Interviewer: The target is toxin RelG from Flavisolibacter ginsenosidimutans: MYKVFVSEKVENEVKKIPIQYAKKIVEKINLLSENPRPYGNNKLSGFDNLYRIRVGIYRIIYTIEDEILTVEVVKVDHRNSAYK

The starting nanobody, numbered sequentially along its chain, is: QVQLQESGGGLVQAGGSLRLSCAASGGIINNGARGWFRQAPGKEREFVAASRIRSGSTYYADSVRGRFTISRDNAKNTVYLEMNSLKPEDTAVYYCAAKAFESSNVYRAEYYYFWGQGTQVTVSS

Modelled complex:
Amino acid sequence: MYKVFVSEKVENEVKKIPIQYAKKIVEKINLLSENPRPYGNNKLSGFDNLYRIRVGIYRIIYTIEDEILTVEVVKVDHRNSAYK
Amino acid sequence: QVQLQESGGGLVQAGGSLRLSCAASGGIINNGARGWFRQAPGKEREFVAASRIRSGSTYYADSVRGRFTISRDNAKNTVYLEMNSLKPEDTAVYYCAAKAFESSNVYRAEYYYFWGQGTQVTVSS
């Protein structure tokens, strides 16, 4: 089972999201501990060890370290955000 | 989906004891904390106790410190609230709640995204 970390920065991002979507995002993040590569995940080209999954109009960007069974969520934002 | 189910509420005489349980299902245990809140009629929901999942650190409202004890059974994904020396002022609906994130404080209800349906505790004088 993977350890899943969420930084204070990412937590603050999720707090700005309407509660109904924030709950779904948190549920999806929690499930990464069982399976860090769920159906519909995408490995982002040009980046080492960076993955994306979608929750409605939002995306969750995270890293996977299989050797230490660790996932770090690095960003949660709107799918059509103009900046990174 | 994470679901929380409280049990163990009831009627008890002042000075008595109760043990509340909160079982989590429908998902994996996450980071953050498990907490107990309560709401008496005509009052706002208030923090009672919390335990952080990873560190095991415990936190209590001043009104219950020394009388209530929060504990967890990680194998059963269950959190408990042992309530001793109960007073009529402890009468309320008690809610189990789950906080997903480590960095937020444990005292504010808005940081808990998952809630049980509540269990009634009534302390008669």

Designer: Every structure and every effect on binding here comes from computation rather than experiment.

Interviewer: The first mutant is Y113S+F114L, in the binder's CDR3. What happens?

Designer: The predicted effect is negative. Two aromatic side chains give way to smaller ones, but neither design has a reliable pose, so contacts cannot explain why. The starting sequence stays.

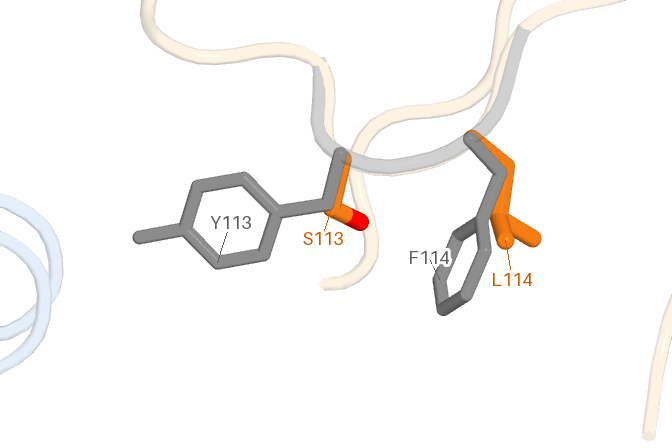
Y113S+F114L with no target residue near enough to draw; close-ups show old side chains in gray, new ones in orange and target residues in blue. Throughout, dashed lines are the polar contacts of just the one model drawn; a bond that most other predictions lack is treated as absent in the text.

Interviewer: What about N31S+A100G, in CDR1 and CDR3?

Designer: That is a predicted gain, and it becomes the best design so far. A defined pose emerges, with the binder's Ser31 and Gly100 each making a backbone hydrogen bond to the target's Asn30. Removing alanine's methyl group may let the loop approach more closely, though the two mutations are not tested separately.

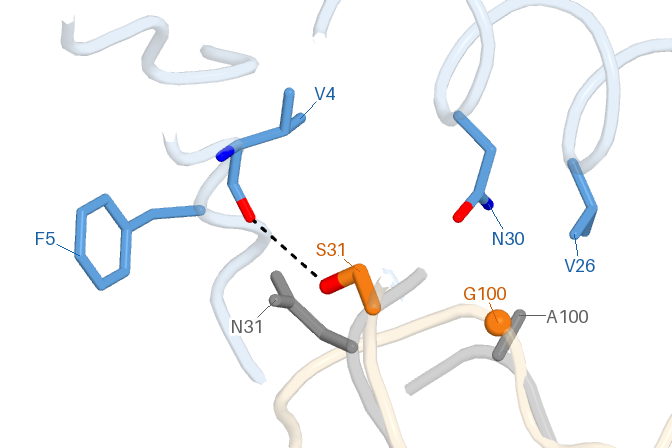
N31S+A100G with the target's Val4, Phe5, Val26 and Asn30.

Interviewer: And adding G32P+S103F+A109E+Y111N?

Designer: This mutant scores far above the best design so far, and all four mutations carry forward. In CDR3, Ser103 hydrogen-bonded to the target's Glu11, whereas Phe103 packs against the target's Phe5, an aromatic partner. The binder's Tyr111 lay against the target's Glu11 and Lys15 and bonded to its Asn12; the smaller Asn111 hydrogen-bonds to Lys15.

The binder's Pro32, in CDR1, grazes the target's Asn30, while position 109 has no lasting contact before or after. Elsewhere, the binder's Tyr113 gains a hydrogen bond to Glu11, and its Gln1 and Val2 leave the target's Glu27. No single mutation can take the credit.

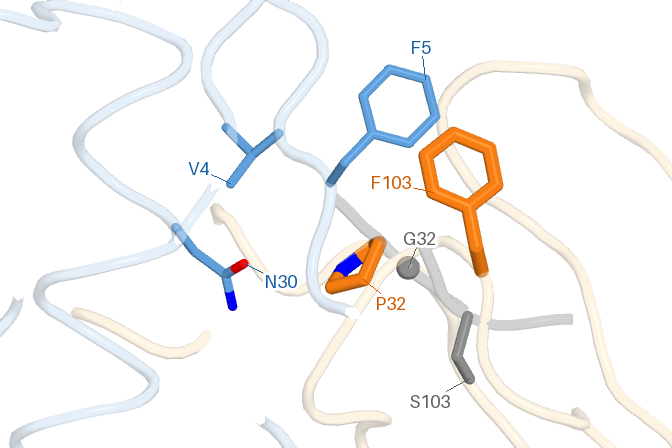
S103F and G32P, the old binder overlaid on the new pose, with the target's Val4, Phe5 and Asn30.

Interviewer: How does N30G+S104T fare?

Designer: It is a much poorer predicted binder, with no dependable pose. The binder's Asn30, in CDR1, only brushed the target's Asn30, Leu31 and Glu34, and its Ser104 only brushed the target's Glu11. Such light contacts don't explain so large a drop. Glycine's flexibility or threonine's branching might disturb the loops.

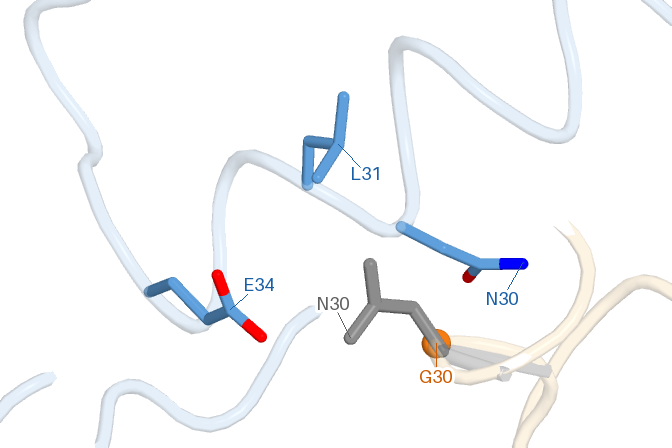
N30G overlaid on the earlier pose, with the target's Asn30, Leu31 and Glu34.

Interviewer: Suppose N30G comes with a different partner, as N30G+F114K?

Designer: Again there is a large predicted loss, and the pose becomes uncertain. The binder's Phe114 rested on Lys23, Val26 and Glu27 of a target helix. Lysine lacks that broad ring and could bring a positive charge near Lys23. But N30G is in both of these mutants, so it could also be responsible.

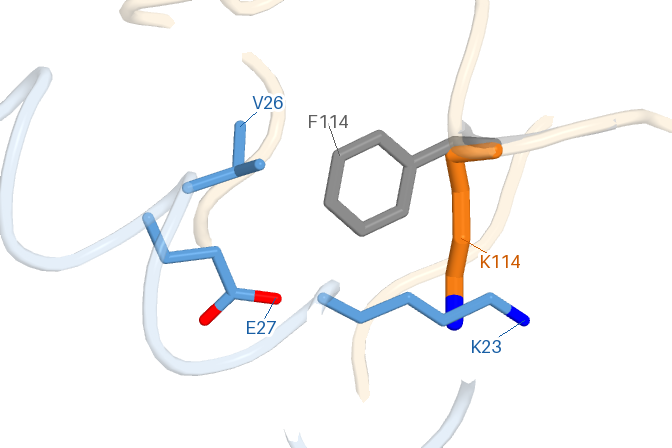
F114K overlaid on the earlier pose, with the target's Lys23, Val26 and Glu27.

Interviewer: What does F101R+E102I+E110Q+F114Q do?

Designer: It is expected to reduce affinity sharply, and no clear pose remains. The binder's Phe101 sat against the target's Val6, Glu11, Val26 and Ile29, a mostly hydrophobic patch that probably suits charged arginine badly. Gln114 removes another packing ring. The binder's Glu102 and Glu110 only skimmed the target's Val4 and Lys15 respectively, so I suspect the lost phenylalanines more.

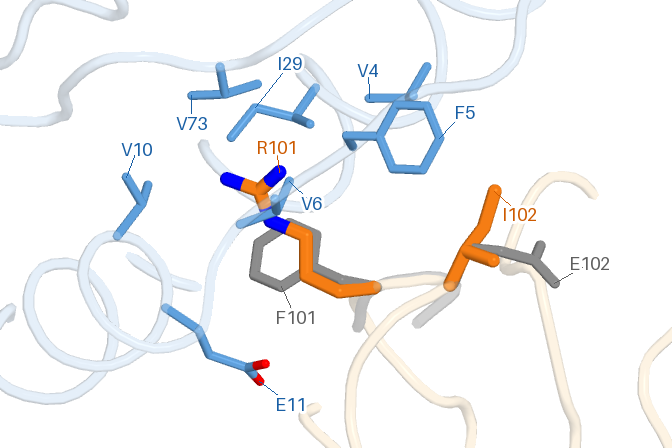
F101R and E102I overlaid on the earlier pose, with the target's Val4, Phe5, Val6, Val10, Glu11, Ile29 and Val73.

Interviewer: Next is I28T+E110S.

Designer: The predicted effect is positive, making this the best design so far. The binder's Glu110 hardly reached the target's Lys15, but Ser110 hydrogen-bonds to it. A short hydroxyl side chain may fit here better than glutamate, despite giving up the complementary charge. Position 28, in CDR1, has no persistent contact as either residue, though it could contribute indirectly.

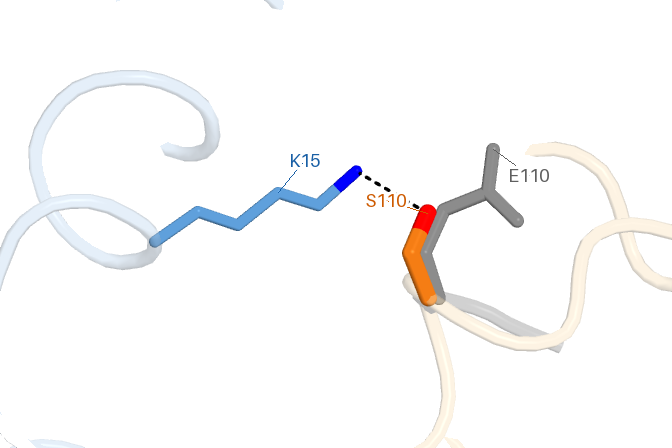
E110S with the target's Lys15.

Interviewer: What comes of Y113L+F114I?

Designer: That scores far below the best design so far and has no trustworthy pose. The binder's Tyr113 hydrogen-bonded to the target's Glu11 and packed against Glu11, Val14, Ala22 and Val26, while Phe114 covered the neighboring helix surface. The replacements are still hydrophobic, so ring shape or the tyrosine hydroxyl appears to matter too.

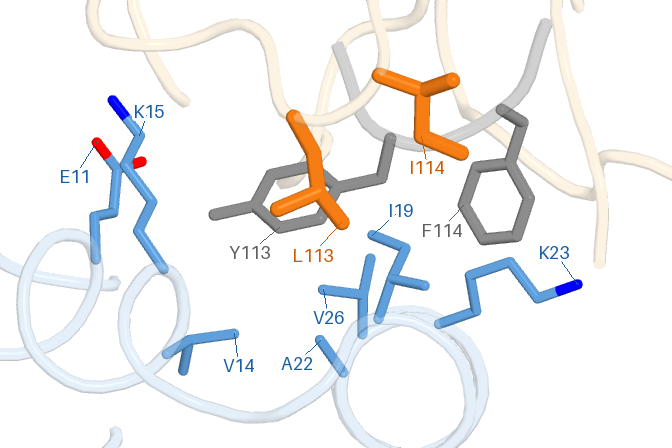
Y113L+F114I with the target's Glu11, Val14, Lys15, Ile19, Ala22, Lys23 and Val26.

Interviewer: And S104T+N111L+Y113F+F114T?

Designer: A large predicted loss, again without a settled pose. In the best design so far, the binder's Ser104 and Tyr113 hydrogen-bond to the target's Glu11, and its Asn111 to the target's Lys15. The side chains of Leu111 and Phe113 cannot make those bonds, Thr104 adds bulk, and Thr114 removes a ring. Any of these could contribute.

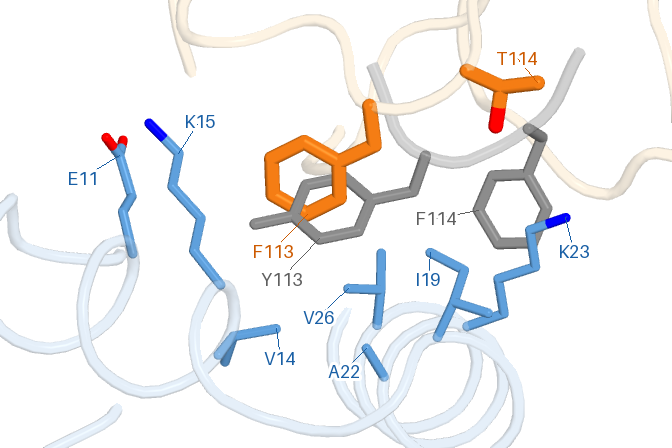
Y113F and F114T with the target's Glu11, Val14, Lys15, Ile19, Ala22, Lys23 and Val26.

Interviewer: How about N30S+Y113F?

Designer: The predicted effect is strongly negative, and the pose is unresolved. The binder's Asn30 now hydrogen-bonds to the target's Glu34 in the best design so far, and serine may be too short to reach. Phe113 keeps the ring but lacks the hydroxyl for the target's Glu11. Either polar link could be the important one.

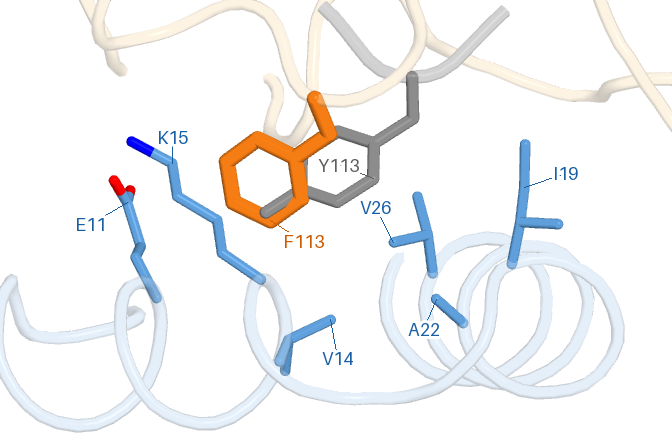
Y113F with the target's Glu11, Val14, Lys15, Ile19, Ala22 and Val26.

Interviewer: G100A+N111Y restores two starting residues. What is the result?

Designer: It is a far poorer predicted binder. The binder's Ala100 packs against the target's Val26 in place of glycine's backbone bond to the target's Asn30. Tyr111 leans on the target's Glu11 and Lys15, replacing asparagine's hydrogen bond. The binder's Tyr113 loses Glu11 and picks up Lys15, and its framework Gln3 loses a bond to the target's Glu27. The extra bulk seems to buy packing at the expense of hydrogen bonds.

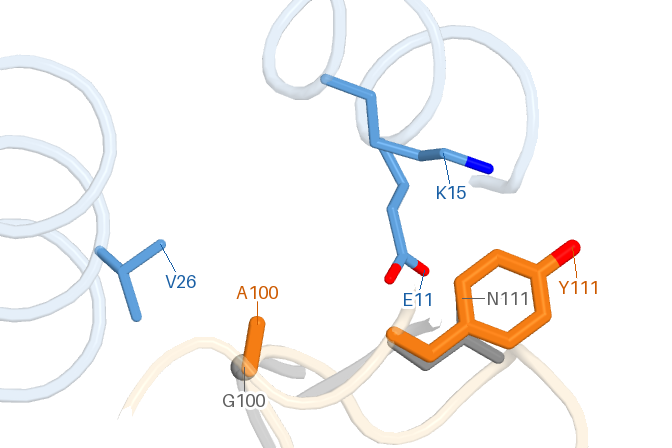
G100A+N111Y with the target's Glu11, Lys15 and Val26.

Interviewer: And at the same positions, G100R+N111G?

Designer: This is expected to reduce affinity greatly, with no convincing pose. Arginine is probably too large where the binder's backbone approaches the target's Asn30, and Gly111 has no side chain to bond with the target's Lys15.

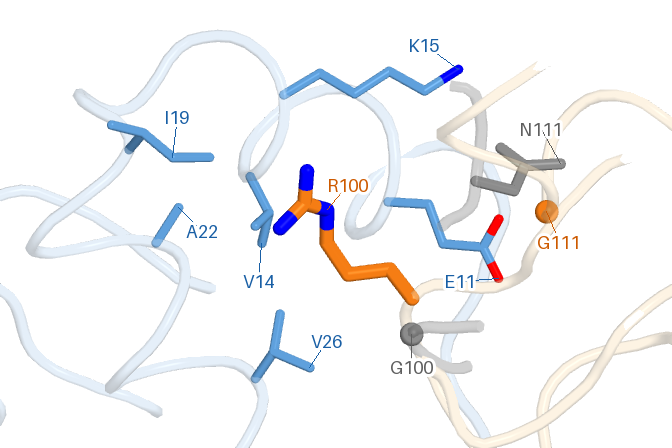
G100R+N111G with the target's Glu11, Val14, Lys15, Ile19, Ala22 and Val26.

Interviewer: Where does S31Y+Y113M land?

Designer: Far below the best design so far in the predictions, and its placement is uncertain. The binder's Ser31 by now only grazes the target's Asn30, and tyrosine might crowd that spot. Flexible Met113 offers neither a ring for the target's Val14, Ala22 and Val26 nor a hydroxyl for its Glu11.

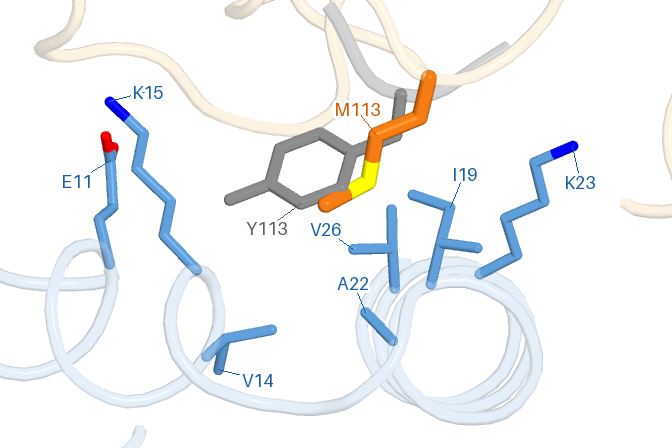
Y113M with the target's Glu11, Val14, Lys15, Ile19, Ala22, Lys23 and Val26.

Interviewer: What about G27R+F101V?

Designer: The predicted loss is large, and the pose is no longer reliable. The binder's Gly27, in CDR1, lightly touched the target's Glu27, but the mutant shows no dependable salt bridge from arginine. Val101 is probably too small to span the target's Val6, Glu11, Val14, Val26 and Ile29 as phenylalanine did.

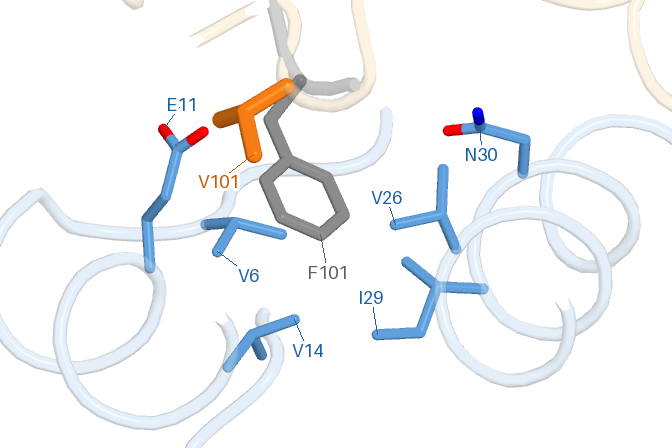
F101V overlaid on the earlier pose, with the target's Val6, Glu11, Val14, Val26, Ile29 and Asn30.

Interviewer: And F101W+F103I?

Designer: It scores far below the best design so far. The binder's Trp101 keeps phenylalanine's packing partners and even adds a hydrogen bond to the target's Asn30. However, Ile103 leaves the target's Phe5 and only skims its Val6, Ser7 and Glu8, and the binder's Gln3 loses the target's Glu27. Losing the ring at 103 may be the cost, although tryptophan's bulk cannot be ruled out.

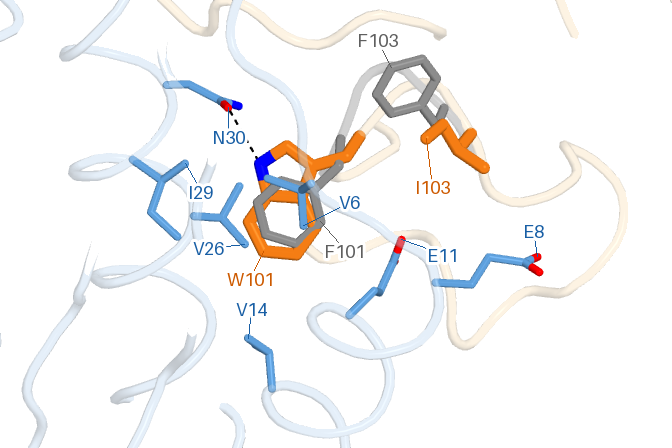
F101W+F103I with the target's Val6, Glu8, Glu11, Val14, Val26, Ile29 and Asn30.

Interviewer: What happens with N30Q+R54G+F101L+S110H?

Designer: The predicted effect is heavily negative, leaving no firm pose. The binder's Arg54, in CDR2, hydrogen-bonded to the backbone of the target's Tyr2, which needs a reach glycine lacks. Gln30 and His110 enlarge the side chains that bonded to the target's Glu34 and Lys15, and Leu101 removes the ring from the hydrophobic patch. Their effects can't be separated.

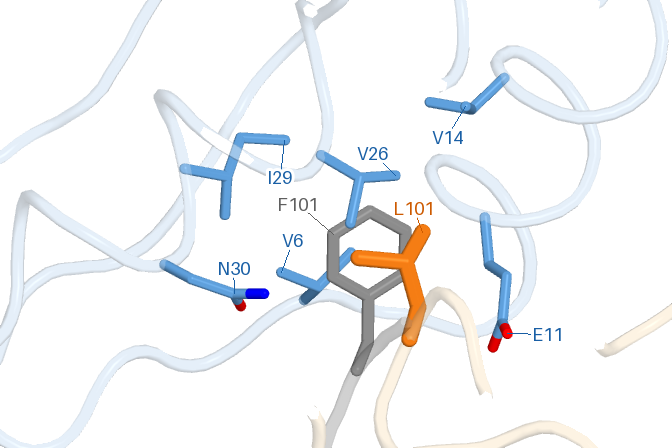
F101L with the target's Val6, Glu11, Val14, Val26, Ile29 and Asn30.

Interviewer: How does N30M+S110Q compare?

Designer: It is a much poorer predicted binder, and the pose shifts. The binder's Met30 packs against the target's Val4 and Asn30 rather than bonding to Glu34, and Gln110 has no stable contact where serine bonded to Lys15.

The binder's Phe101 trades the target's Val6 for Lys15, and its Glu102 and Phe103 gain contacts with the target's Glu11 and Glu8 respectively. Meanwhile, the binder's Gln3 and Gly100 lose their hydrogen bonds. The short polar residues may have helped hold the earlier alignment.

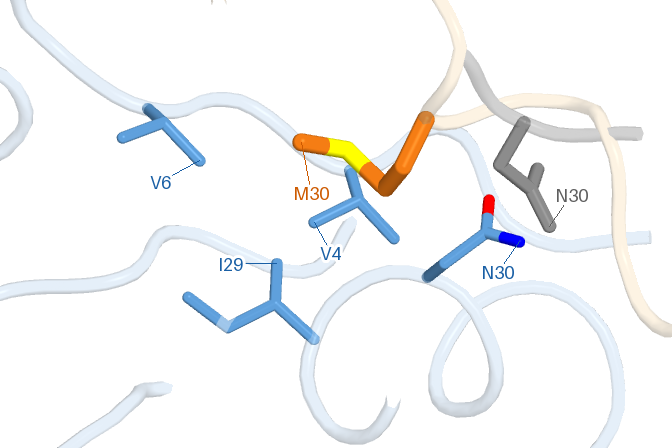
N30M, the old binder overlaid on the new pose, with the target's Val4, Val6, Ile29 and Asn30.

Interviewer: And G100P+F103Y?

Designer: That is expected to reduce affinity substantially, also with a shifted pose. The binder's Pro100 rests on the target's Val26 without glycine's bond to the target's Asn30; proline restricts the backbone and has no amide hydrogen. Tyr103 leaves the target's Phe5 for Ser7, Glu8 and Glu11, making a backbone bond to Glu11.

The binder's Val2 and Glu102 gain backbone bonds too, but its Gln3 and Ser104 lose their hydrogen bonds and its Phe101 slips off the target's Ile29. The new contacts apparently don't compensate.

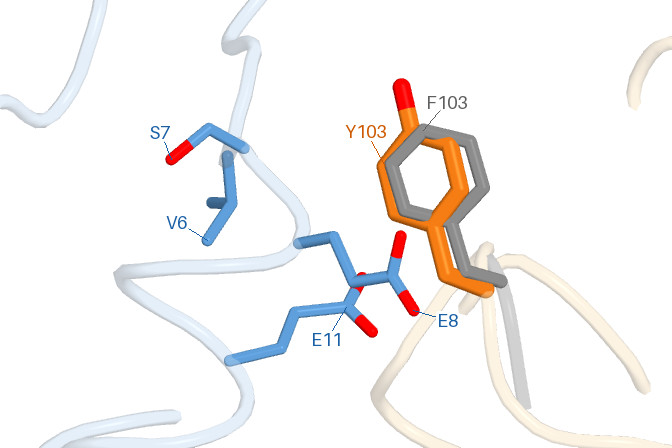
F103Y, the old binder overlaid on the new pose, with the target's Val6, Ser7, Glu8 and Glu11.

Interviewer: Which design comes out best overall?

Designer: The one carrying I28T+N31S+G32P+A100G+S103F+A109E+E110S+Y111N. It scores far above the start and has a confidently predicted interface.

Its sequence is: QVQLQESGGGLVQAGGSLRLSCAASGGTINSPARGWFRQAPGKEREFVAASRIRSGSTYYADSVRGRFTISRDNAKNTVYLEMNSLKPEDTAVYYCAAKGFEFSNVYRESNYYFWGQGTQVTVSS

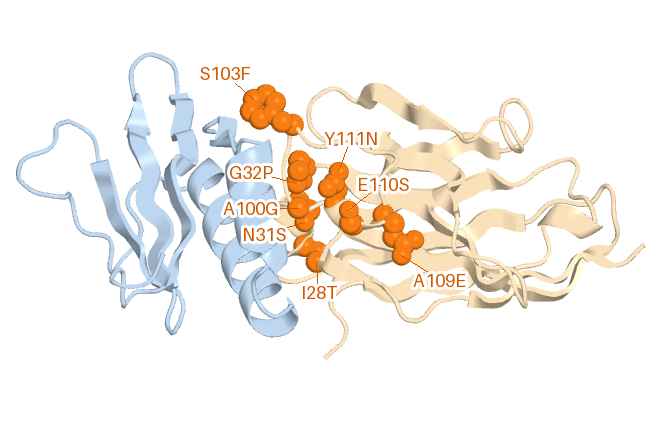
The final complex, with the target pale blue, the binder pale orange and side chains that differ from the start as orange spheres.

Interviewer: So what does this target want from a binder?

Designer: The predictions favor an aromatic CDR3 against the target's helices and adjoining strand. The binder's Phe101 covers the patch around Val6, Val14, Val26 and Ile29, Phe103 meets Phe5, and Phe114 lies on Lys23, Val26 and Glu27. Tyr113 combines packing with a hydrogen bond to Glu11. Glycine at binder position 100 appears to let the backbone reach the target's Asn30.

Around that core, they favor short polar binder residues: Ser104 for the target's Glu11, Ser110 and Asn111 for its Lys15, and Asn30 for its Glu34. Farther out, the binder's Gln3 bonds to the target's Glu27, and its Arg54 to the Tyr2 backbone.

They disfavor replacing those rings with aliphatic or polar side chains, adding bulk at binder positions 100, 110 or 111, and trading hydrogen bonds for extra packing. Since every mutant combines mutations, these preferences for individual positions remain inferences.